Designing a minibinder against a DUF6933 domain-containing protein

The target is a DUF6933 domain-containing protein from Oscillospiraceae.

Target sequence: MELGLIFPLQRFLHQKPPPYGSEIGRYFCWDLHVIQLRGRNCLLAVQCHSRYAFVRFDVPGLLWADLPGLFRAGLTDSLTAAGFGPAKIEAYLQTAGEVRLTRTHGRREVAFLNRAWEDVLALDTCLDASGRKRNNPWPI

Starting binder sequence: NYILGIQYIGGKRKISFSKGSSLEENYKAIKFVVEKMEKEFKDDDDEVGRETKKMVKELKDLMEENKEKSEEFIKKLQKKARKIVKFVRENN

Structure prediction before any mutation:
């Protein structure tokens, strides 16, 4: 599985620029962003094949230290909410294999991230806003 | 706290939504730190390794003492977890 890190996410994680992605199938490639909603850090992920997008609102800062685990948990929870069965989700994650961090998969895929971000901003007004202060223990 | 999914189909959007408990997710994040630090420092017997293992054990014991995951309890755990992470980062 490839997780492409857009530059703002690389900076947020204090990551060195990752290598370019390989020629693996786009079905196992995702591009990721860290976005701010009401002052909270949120994970945005978009699949390079289907454009399926998910957002995890208000990610605890300790979880950013395990981006592969954070991504897999977020993907599992979002697909469950979309009505996918646990066996099918697990089969996808097993087939996708170990996570490699890469650069984003192209200009088209970055455009998918930007569109998903716009859609999330438009939808956020309809979602439960906790109003909680940020509980991020990471200094990022 | 929530998870939002967006499926793009033929120029249309299908939305899925799940509302989660932020307290439970914060507890899981702290549990992740404890487990990670236990594994990383298992065989470290220098001064930094001993102090790290001591702080991790104290945090783990506190987590096991309280069955109710209140907001105040979670804040207390987070403060301790941040001290551990800061100590490890500063002595790395």
């Amino acid at each position: 599985m490839e997780l492409g890190l857009i530059f703002p996410l690389q900076r947020f994680l204090h990551q060195k620029p990752p290598p370019y992605g390989s020629e693996i199938g786009r079905y196992f490639c995702w591009d990721l962003h860290v976005i701010q909603l009401r002052g909270r850090n949120c994970l945005l992920a978009v699949q390079c094949h289907s454009r399926y997008a998910f957002v995890r609102f208000d990610v605890p800062g300790l979880l950013w230290a395990d981006l592969p685990g954070l991504f897999r948990a977020g993907l599992t929870d979002s697909l469950t909410a979309a009505g996918f069965g646990p066996a099918k989700i697990e089969a996808y994650l097993q087939t996708a294999g170990e996570v490699r961090l890469t650069r984003t998969h192209g200009r088209r895929e970055v455009a998918f991230l930007n569109r998903a971000w716009e859609d999330v901003l438009a939808l956020d007004t309809c979602l439960d806003a906790s109003g909680r202060k940020r509980n991020n223990p990471w200094p990022i | 706290n929530y998870i939002l999914g967006i499926q793009y189909i033929g120029g249309k959007r299908k939305i899925s939504f799940s509302k989660g408990s932020s307290l439970e997710e914060n507890y899981k994040a702290i549990k992740f730190v404890v487990e990670k630090m236990e594994k990383e420092f298992k065989d470290d017997d220098d001064e930094v390794g001993r102090e790290t293992k001591k702080m991790v054990k104290e945090l783990k014991d506190l987590m096991e003492e309280n069955k109710e995951k209140s907001e105040e309890f979670i804040k207390k755990l987070q403060k301790k977890a941040r001290k551990i992470v800061k100590f490890v980062r500063e002595n790395n």

Every structure and binding outcome here is a computed prediction, and none has been measured.

1. What happens when the binder's first strand takes Y to I at position 2 and Y to W at position 8? Result: predicted affinity is lower than for the reference (the best design so far, here the starting one), which stays. In the reference, Y2 lies against target F57 and hydrogen-bonds to target D124, while Y8 contacts target R51 and hydrogen-bonds to target D119. Both replacements remove a hydroxyl, which may matter, but the candidate has no reliable pose to inspect.

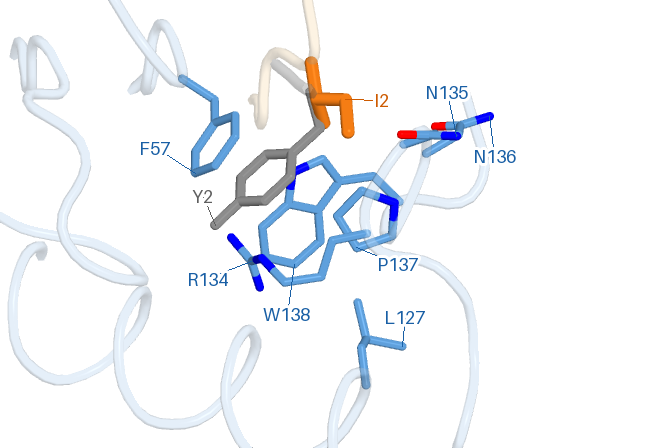
Y to I at position 2 near target F57 and L127, with the old side chain gray, the new one orange and target residues blue. Throughout, dashed lines are the polar contacts of just the one model drawn; some don't hold up in repeat predictions, and the text doesn't count them.

2. How does Y to W at position 8 fare alongside R to K at position 89? Result: the candidate has lower predicted affinity and is dropped. Its placement is uncertain. Binder R89, in the third helix, has no steady target contact in the reference, so suspicion falls on the bulkier tryptophan beside target D119, though that replacement is never tested alone.

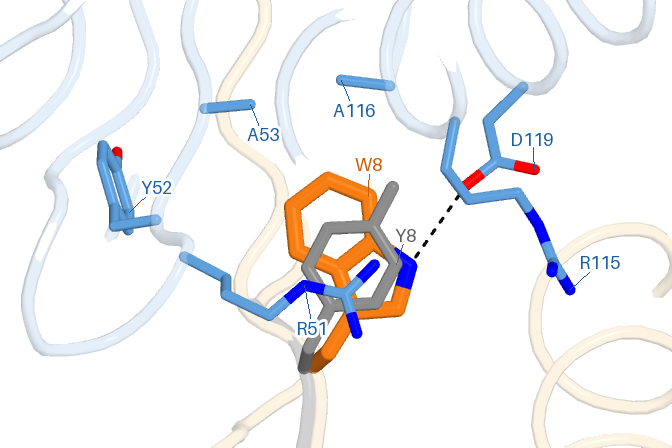
Y to W at position 8, with target R51, R115 and D119.

3. What follows from I to T at position 3 and A to V at position 29? Result: predicted affinity is lower, and the reference stands. Binder I3 rests on target R56, D77 and S78, and A29, in the first helix, on target P60, L62 and L63. Threonine offers less nonpolar surface and valine needs more room; either could contribute, but no dependable pose emerges.

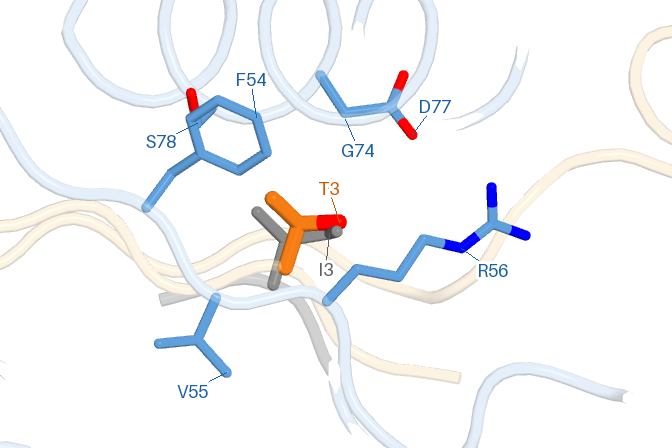
I to T at position 3, with target R56, D77 and S78.

4. Does the first strand accept G to A at position 5 and I to L at position 6? Result: the pair gives lower predicted affinity and is set aside. Binder G5 only grazes target Y52, A53 and F54, while I6 pairs its backbone with target A53. An added methyl or a shifted branch might disturb this pairing, although the candidate cannot be placed confidently enough to tell.

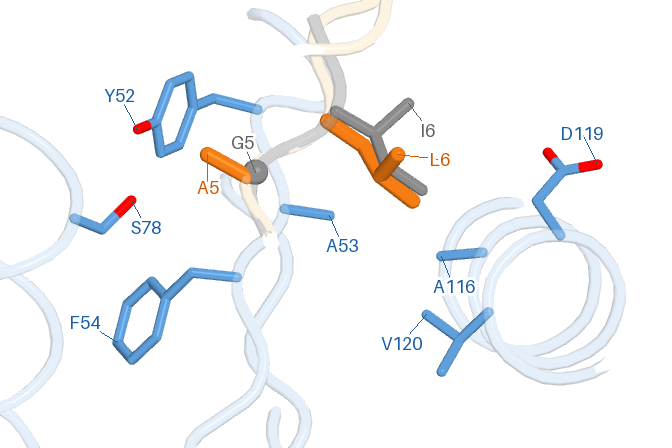
G to A at position 5 and I to L at position 6, with target Y52, A53 and F54.

5. What about Y to K at position 2 with R to L at position 13? Result: predicted affinity is lower, so neither is kept. The replacements remove the binder's ring against target F57 and the second-strand arginine that forms a salt bridge with target D119. Those losses may outweigh any relief from the nearby positive charge of target R115, but the new pose is unreliable.

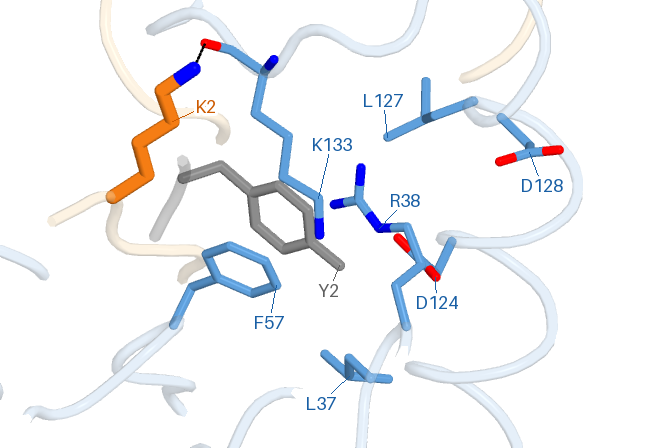
Y to K at position 2, with target F57 and D124.

6. How does the binder respond to L to S at position 4, Q to I at 7, F to M at 17 and R to N at 89? Result: predicted affinity is much lower, and the candidate is discarded. In the reference, binder L4 meets target V120 and L123, Q7 meets target Y52, and F17 meets target L127. Small, polar serine plausibly suits the nonpolar patch poorly, but with four replacements and no trustworthy pose the cause stays open.

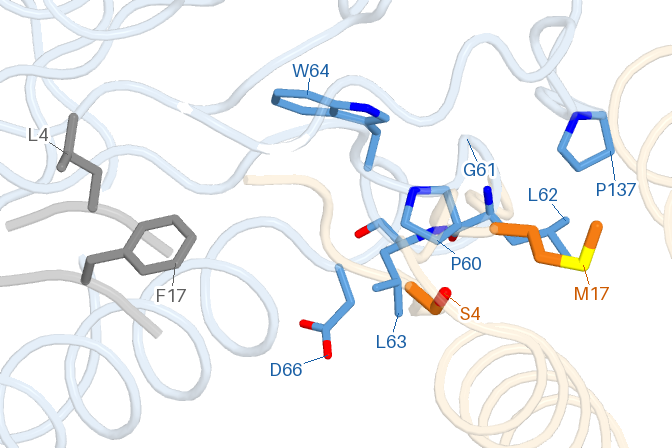
L to S at position 4 and F to M at position 17, with the candidate laid onto the earlier design's pose and target L62, W64 and P137 drawn.

7. What comes of L to V at position 4, Y to E at 8, E to W at 25 and V to W at 33? Result: much lower predicted affinity leaves the reference in place. No firm pose is found. The binder gives up the salt bridge from E25 to target R56, and it may also suffer from an acid near target D119, a shorter side chain at 4, or crowding at target L62, which V33 touches in the reference.

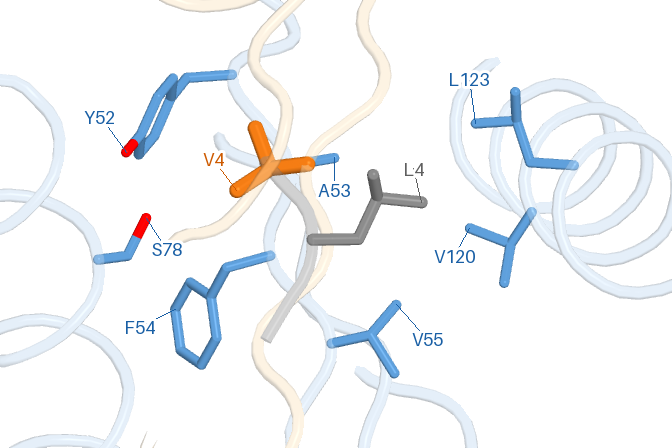
L to V at position 4, with target V55, V120 and L123.

8. What does F to M at position 17 do alone? Result: predicted affinity is about the same, and the reference stays. The binder's ring contacts target L127, whereas methionine only brushes target A81. That ring contact appears dispensable, suggesting that this replacement alone does not account for the drop in candidate 6.

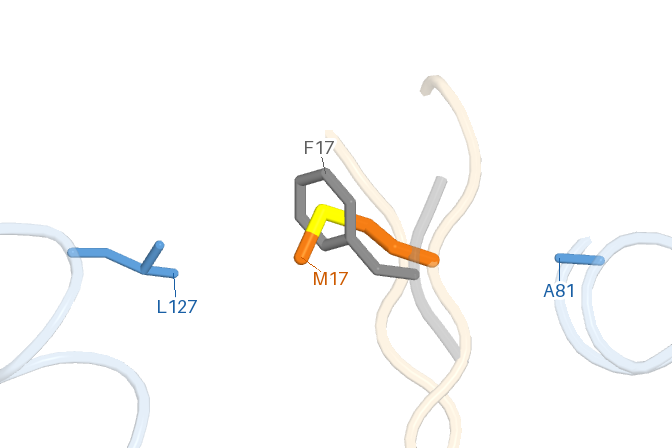
F to M at position 17, with target A81 and L127.

9. What is the effect of R to H at position 82, in the third helix? Result: predicted affinity barely changes, so arginine stays. Binder R82 has no steady target contact, while histidine reaches target G61, and binder I15 gains contact with target I140. Added contacts need not bring a predicted gain.

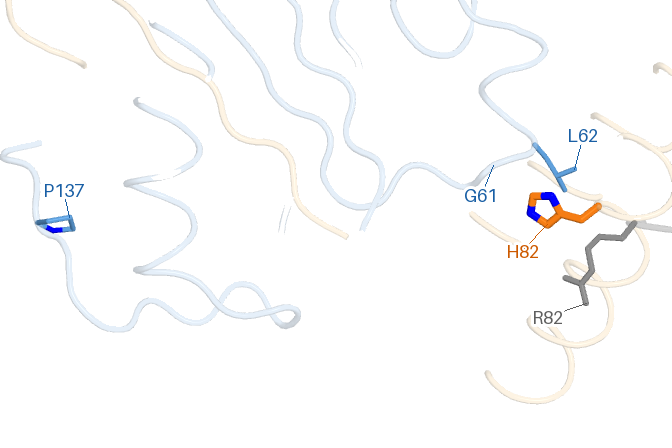
R to H at position 82, with target G61 and L62.

10. How does S to V at position 22, in the first helix, compare? Result: predicted affinity is higher, and this candidate becomes the reference. Neither serine nor valine touches the target consistently, so the contacts do not explain the gain.

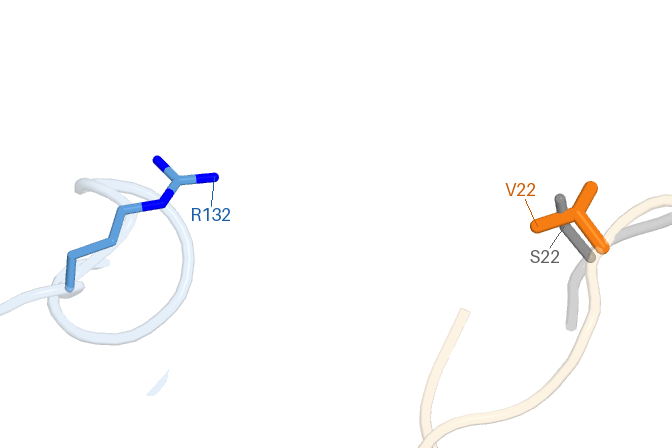
S to V at position 22, with target R132.

11. What happens with I to V at position 3, G to T at 20, N to L at 26 and K to R at 28? Result: the candidate has higher predicted affinity, and all four are carried forward. Binder V3 adds target F54 and G74 to the isoleucine's contacts, and T20, in a loop, lightly touches target R56 and D77. In the first helix, L26 settles on target L63, where asparagine only skimmed target P60. Binder R28 forms a salt bridge with target D66 and contacts target G69, where lysine had no steady partner. Together these seem to outweigh lost contacts, including the hydrogen bond from binder Y2 to target D124, but none can take sole credit.

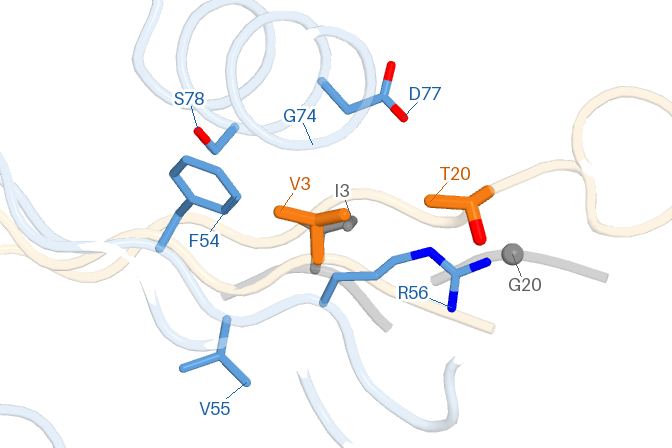
I to V at position 3 and G to T at position 20, with target F54, R56 and D77.

12. What if the third helix takes A to G at position 81 and R to M at position 82? Result: predicted affinity is higher, making this the new reference. Binder G81 loosens the alanine's contact with target L62, but M82 lies against target G61 and L62, where arginine now made only glancing contact. A flexible nonpolar chain plausibly suits that leucine, though the replacements are not separated. Binder T20 also closes onto target D77.

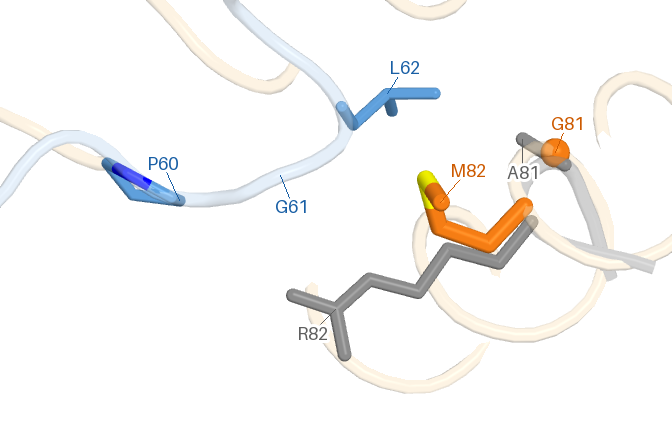
A to G at position 81 and R to M at position 82, with target G61 and L62.

13. How do Y to F at position 2 and F to Y at position 17 compare with the reference? Result: predicted affinity is essentially unchanged, and neither is adopted. Binder F2 keeps the backbone pairing and ring contact with target F57, suggesting the hydroxyl is unnecessary at this stage. Binder Y17 trades the phenylalanine's contact with target W138 for slight ones with target A81 and P139, and T20 loses target D77.

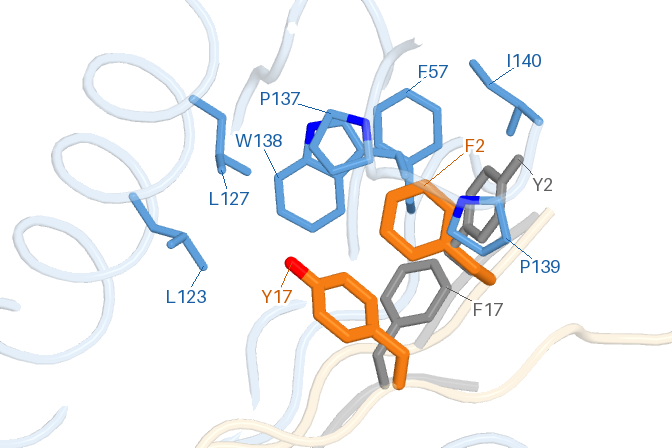
Y to F at position 2 and F to Y at position 17, with target F57, W138 and P139.

14. What follows from Q to E at position 78 and M to L at position 82? Result: similar predicted affinity leaves the reference unchanged. Binder E78 contacts target L62 as glutamine does, and L82 covers target G61 and L62 as methionine does. Either nonpolar side chain appears to serve at 82.

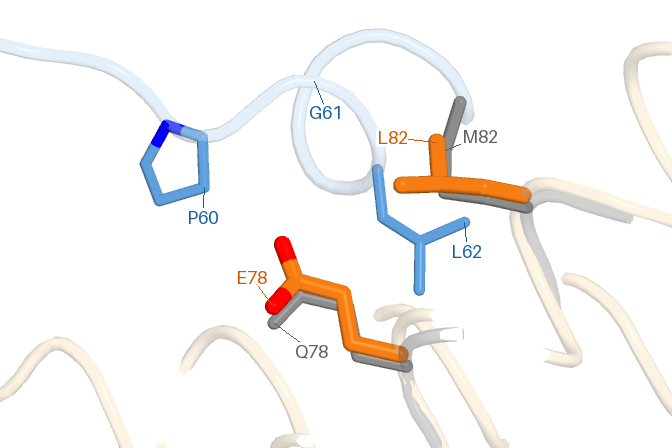
Q to E at position 78 and M to L at position 82, with target G61 and L62.

15. What about I to A at position 30 with M to I at position 63? Result: predicted affinity is higher, and both enter the reference. Binder A30 has much less contact with target L62 than isoleucine had, while binder L26 now reaches that residue. The smaller side chain may let the first helix sit differently. Binder position 63, in the second helix, has no steady target contact either way, but could contribute through the fold.

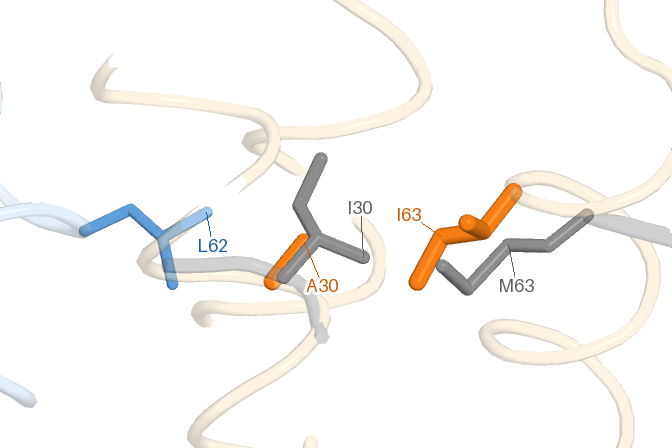
I to A at position 30 and M to I at position 63, with target L62.

16. How does the binder fare with I to M at position 6 and A to D at position 30? Result: predicted affinity is much lower, and the pair is dropped. Binder M6 keeps its backbone bond to target A53 and adds packing on target A53, A116, D119 and V120. However, binder Y8 loses packing on target D119, R28 its salt bridge with target D66, and F32 its contact with target A65. Methionine may displace its neighbours, or aspartate may be costly beside nonpolar target L62.

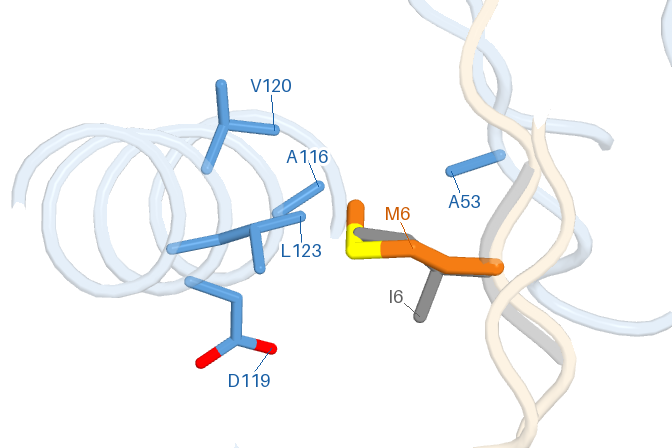
I to M at position 6, with target A53, A116, D119 and V120.

17. What comes of I to V at position 6, Q to W at 7, F to Q at 17 and R to N at 89? Result: the candidate has much lower predicted affinity, so the reference holds. Binder V6 retains backbone pairing, W7 adds target A82 to its contact with target Y52, and Q17, like the phenylalanine, only brushes target A81. Binder N89 still touches target H14 but lacks the hydrogen bond that arginine now makes there. Binder Y8 loses packing on target R51 and D119, and T20 on target D77. These losses could explain the drop, without singling out a replacement.

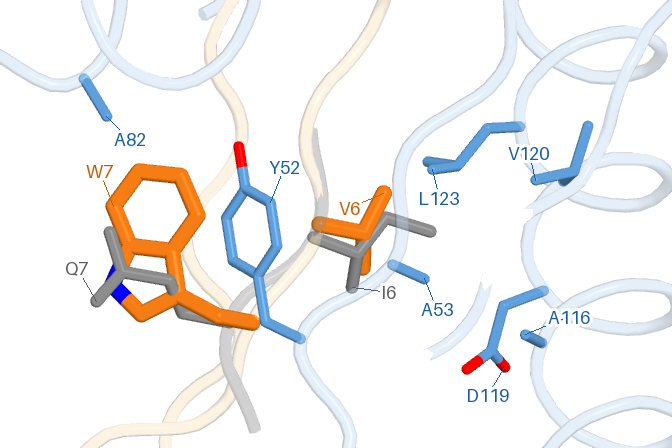
I to V at position 6 and Q to W at position 7, with target Y52, A53 and A82.

18. What does N to Q at position 1 do? Result: predicted affinity stays about level, and asparagine is retained. Binder N1 only skims target R56, F57 and D58. The longer glutamine lies against target D58 and hydrogen-bonds to its backbone, perhaps too exposed at the chain's end to add much.

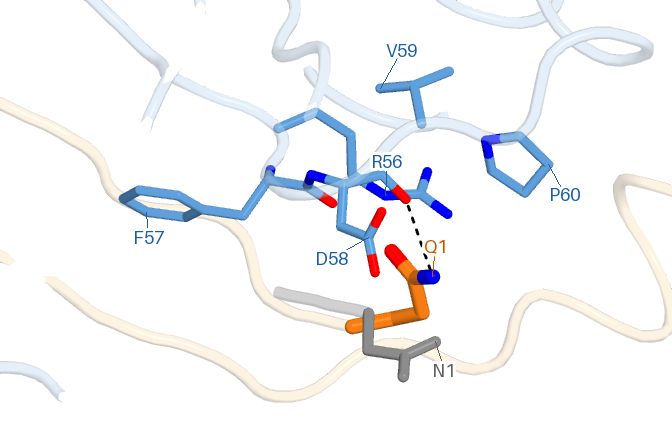
N to Q at position 1, with target R56, F57 and D58.

The best design overall is candidate 15, which also carries the replacements from candidates 10, 11 and 12. Its predicted affinity is much higher than the starting design's, and its interface is modelled with confidence.

Final binder sequence: NYVLGIQYIGGKRKISFSKTSVLEELYRAAKFVVEKMEKEFKDDDDEVGRETKKMVKELKDLIEENKEKSEEFIKKLQKKGMKIVKFVRENN

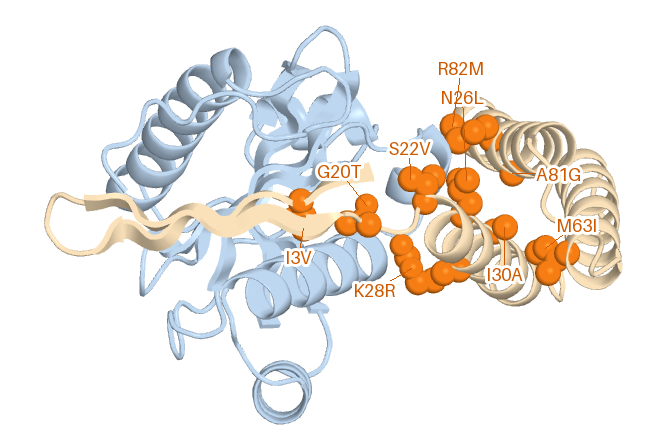
The whole final complex, with the target pale blue, the binder pale orange and side chains that differ from the start as orange spheres.

For this target, the predictions favor a binder strand whose positions 2, 4 and 6 pair backbones with target F57, V55 and A53. Along it, they favor an aromatic ring at 2, valine at 3, leucine at 4, isoleucine at 6 and tyrosine at 8, with binder Y8 and R13 both engaging target D119.

They also favor nonpolar side chains around target L62 and L63: leucine at binder position 26, alanine at 29 and 30, and methionine or leucine at 82. Nearby, binder E25 and R28 complement the charges of target R56 and D66, while binder F32 covers target A65 and D66 and binder R89 hydrogen-bonds to target H14. Valine at binder position 22 helps for reasons the contacts do not show, and positions 1 and 17 appear tolerant.

The predictions argue against replacing binder L4, I6 or Y8, removing the salt bridges, or putting an acid at position 30. Each warning comes from combined replacements, so its individual weight remains uncertain.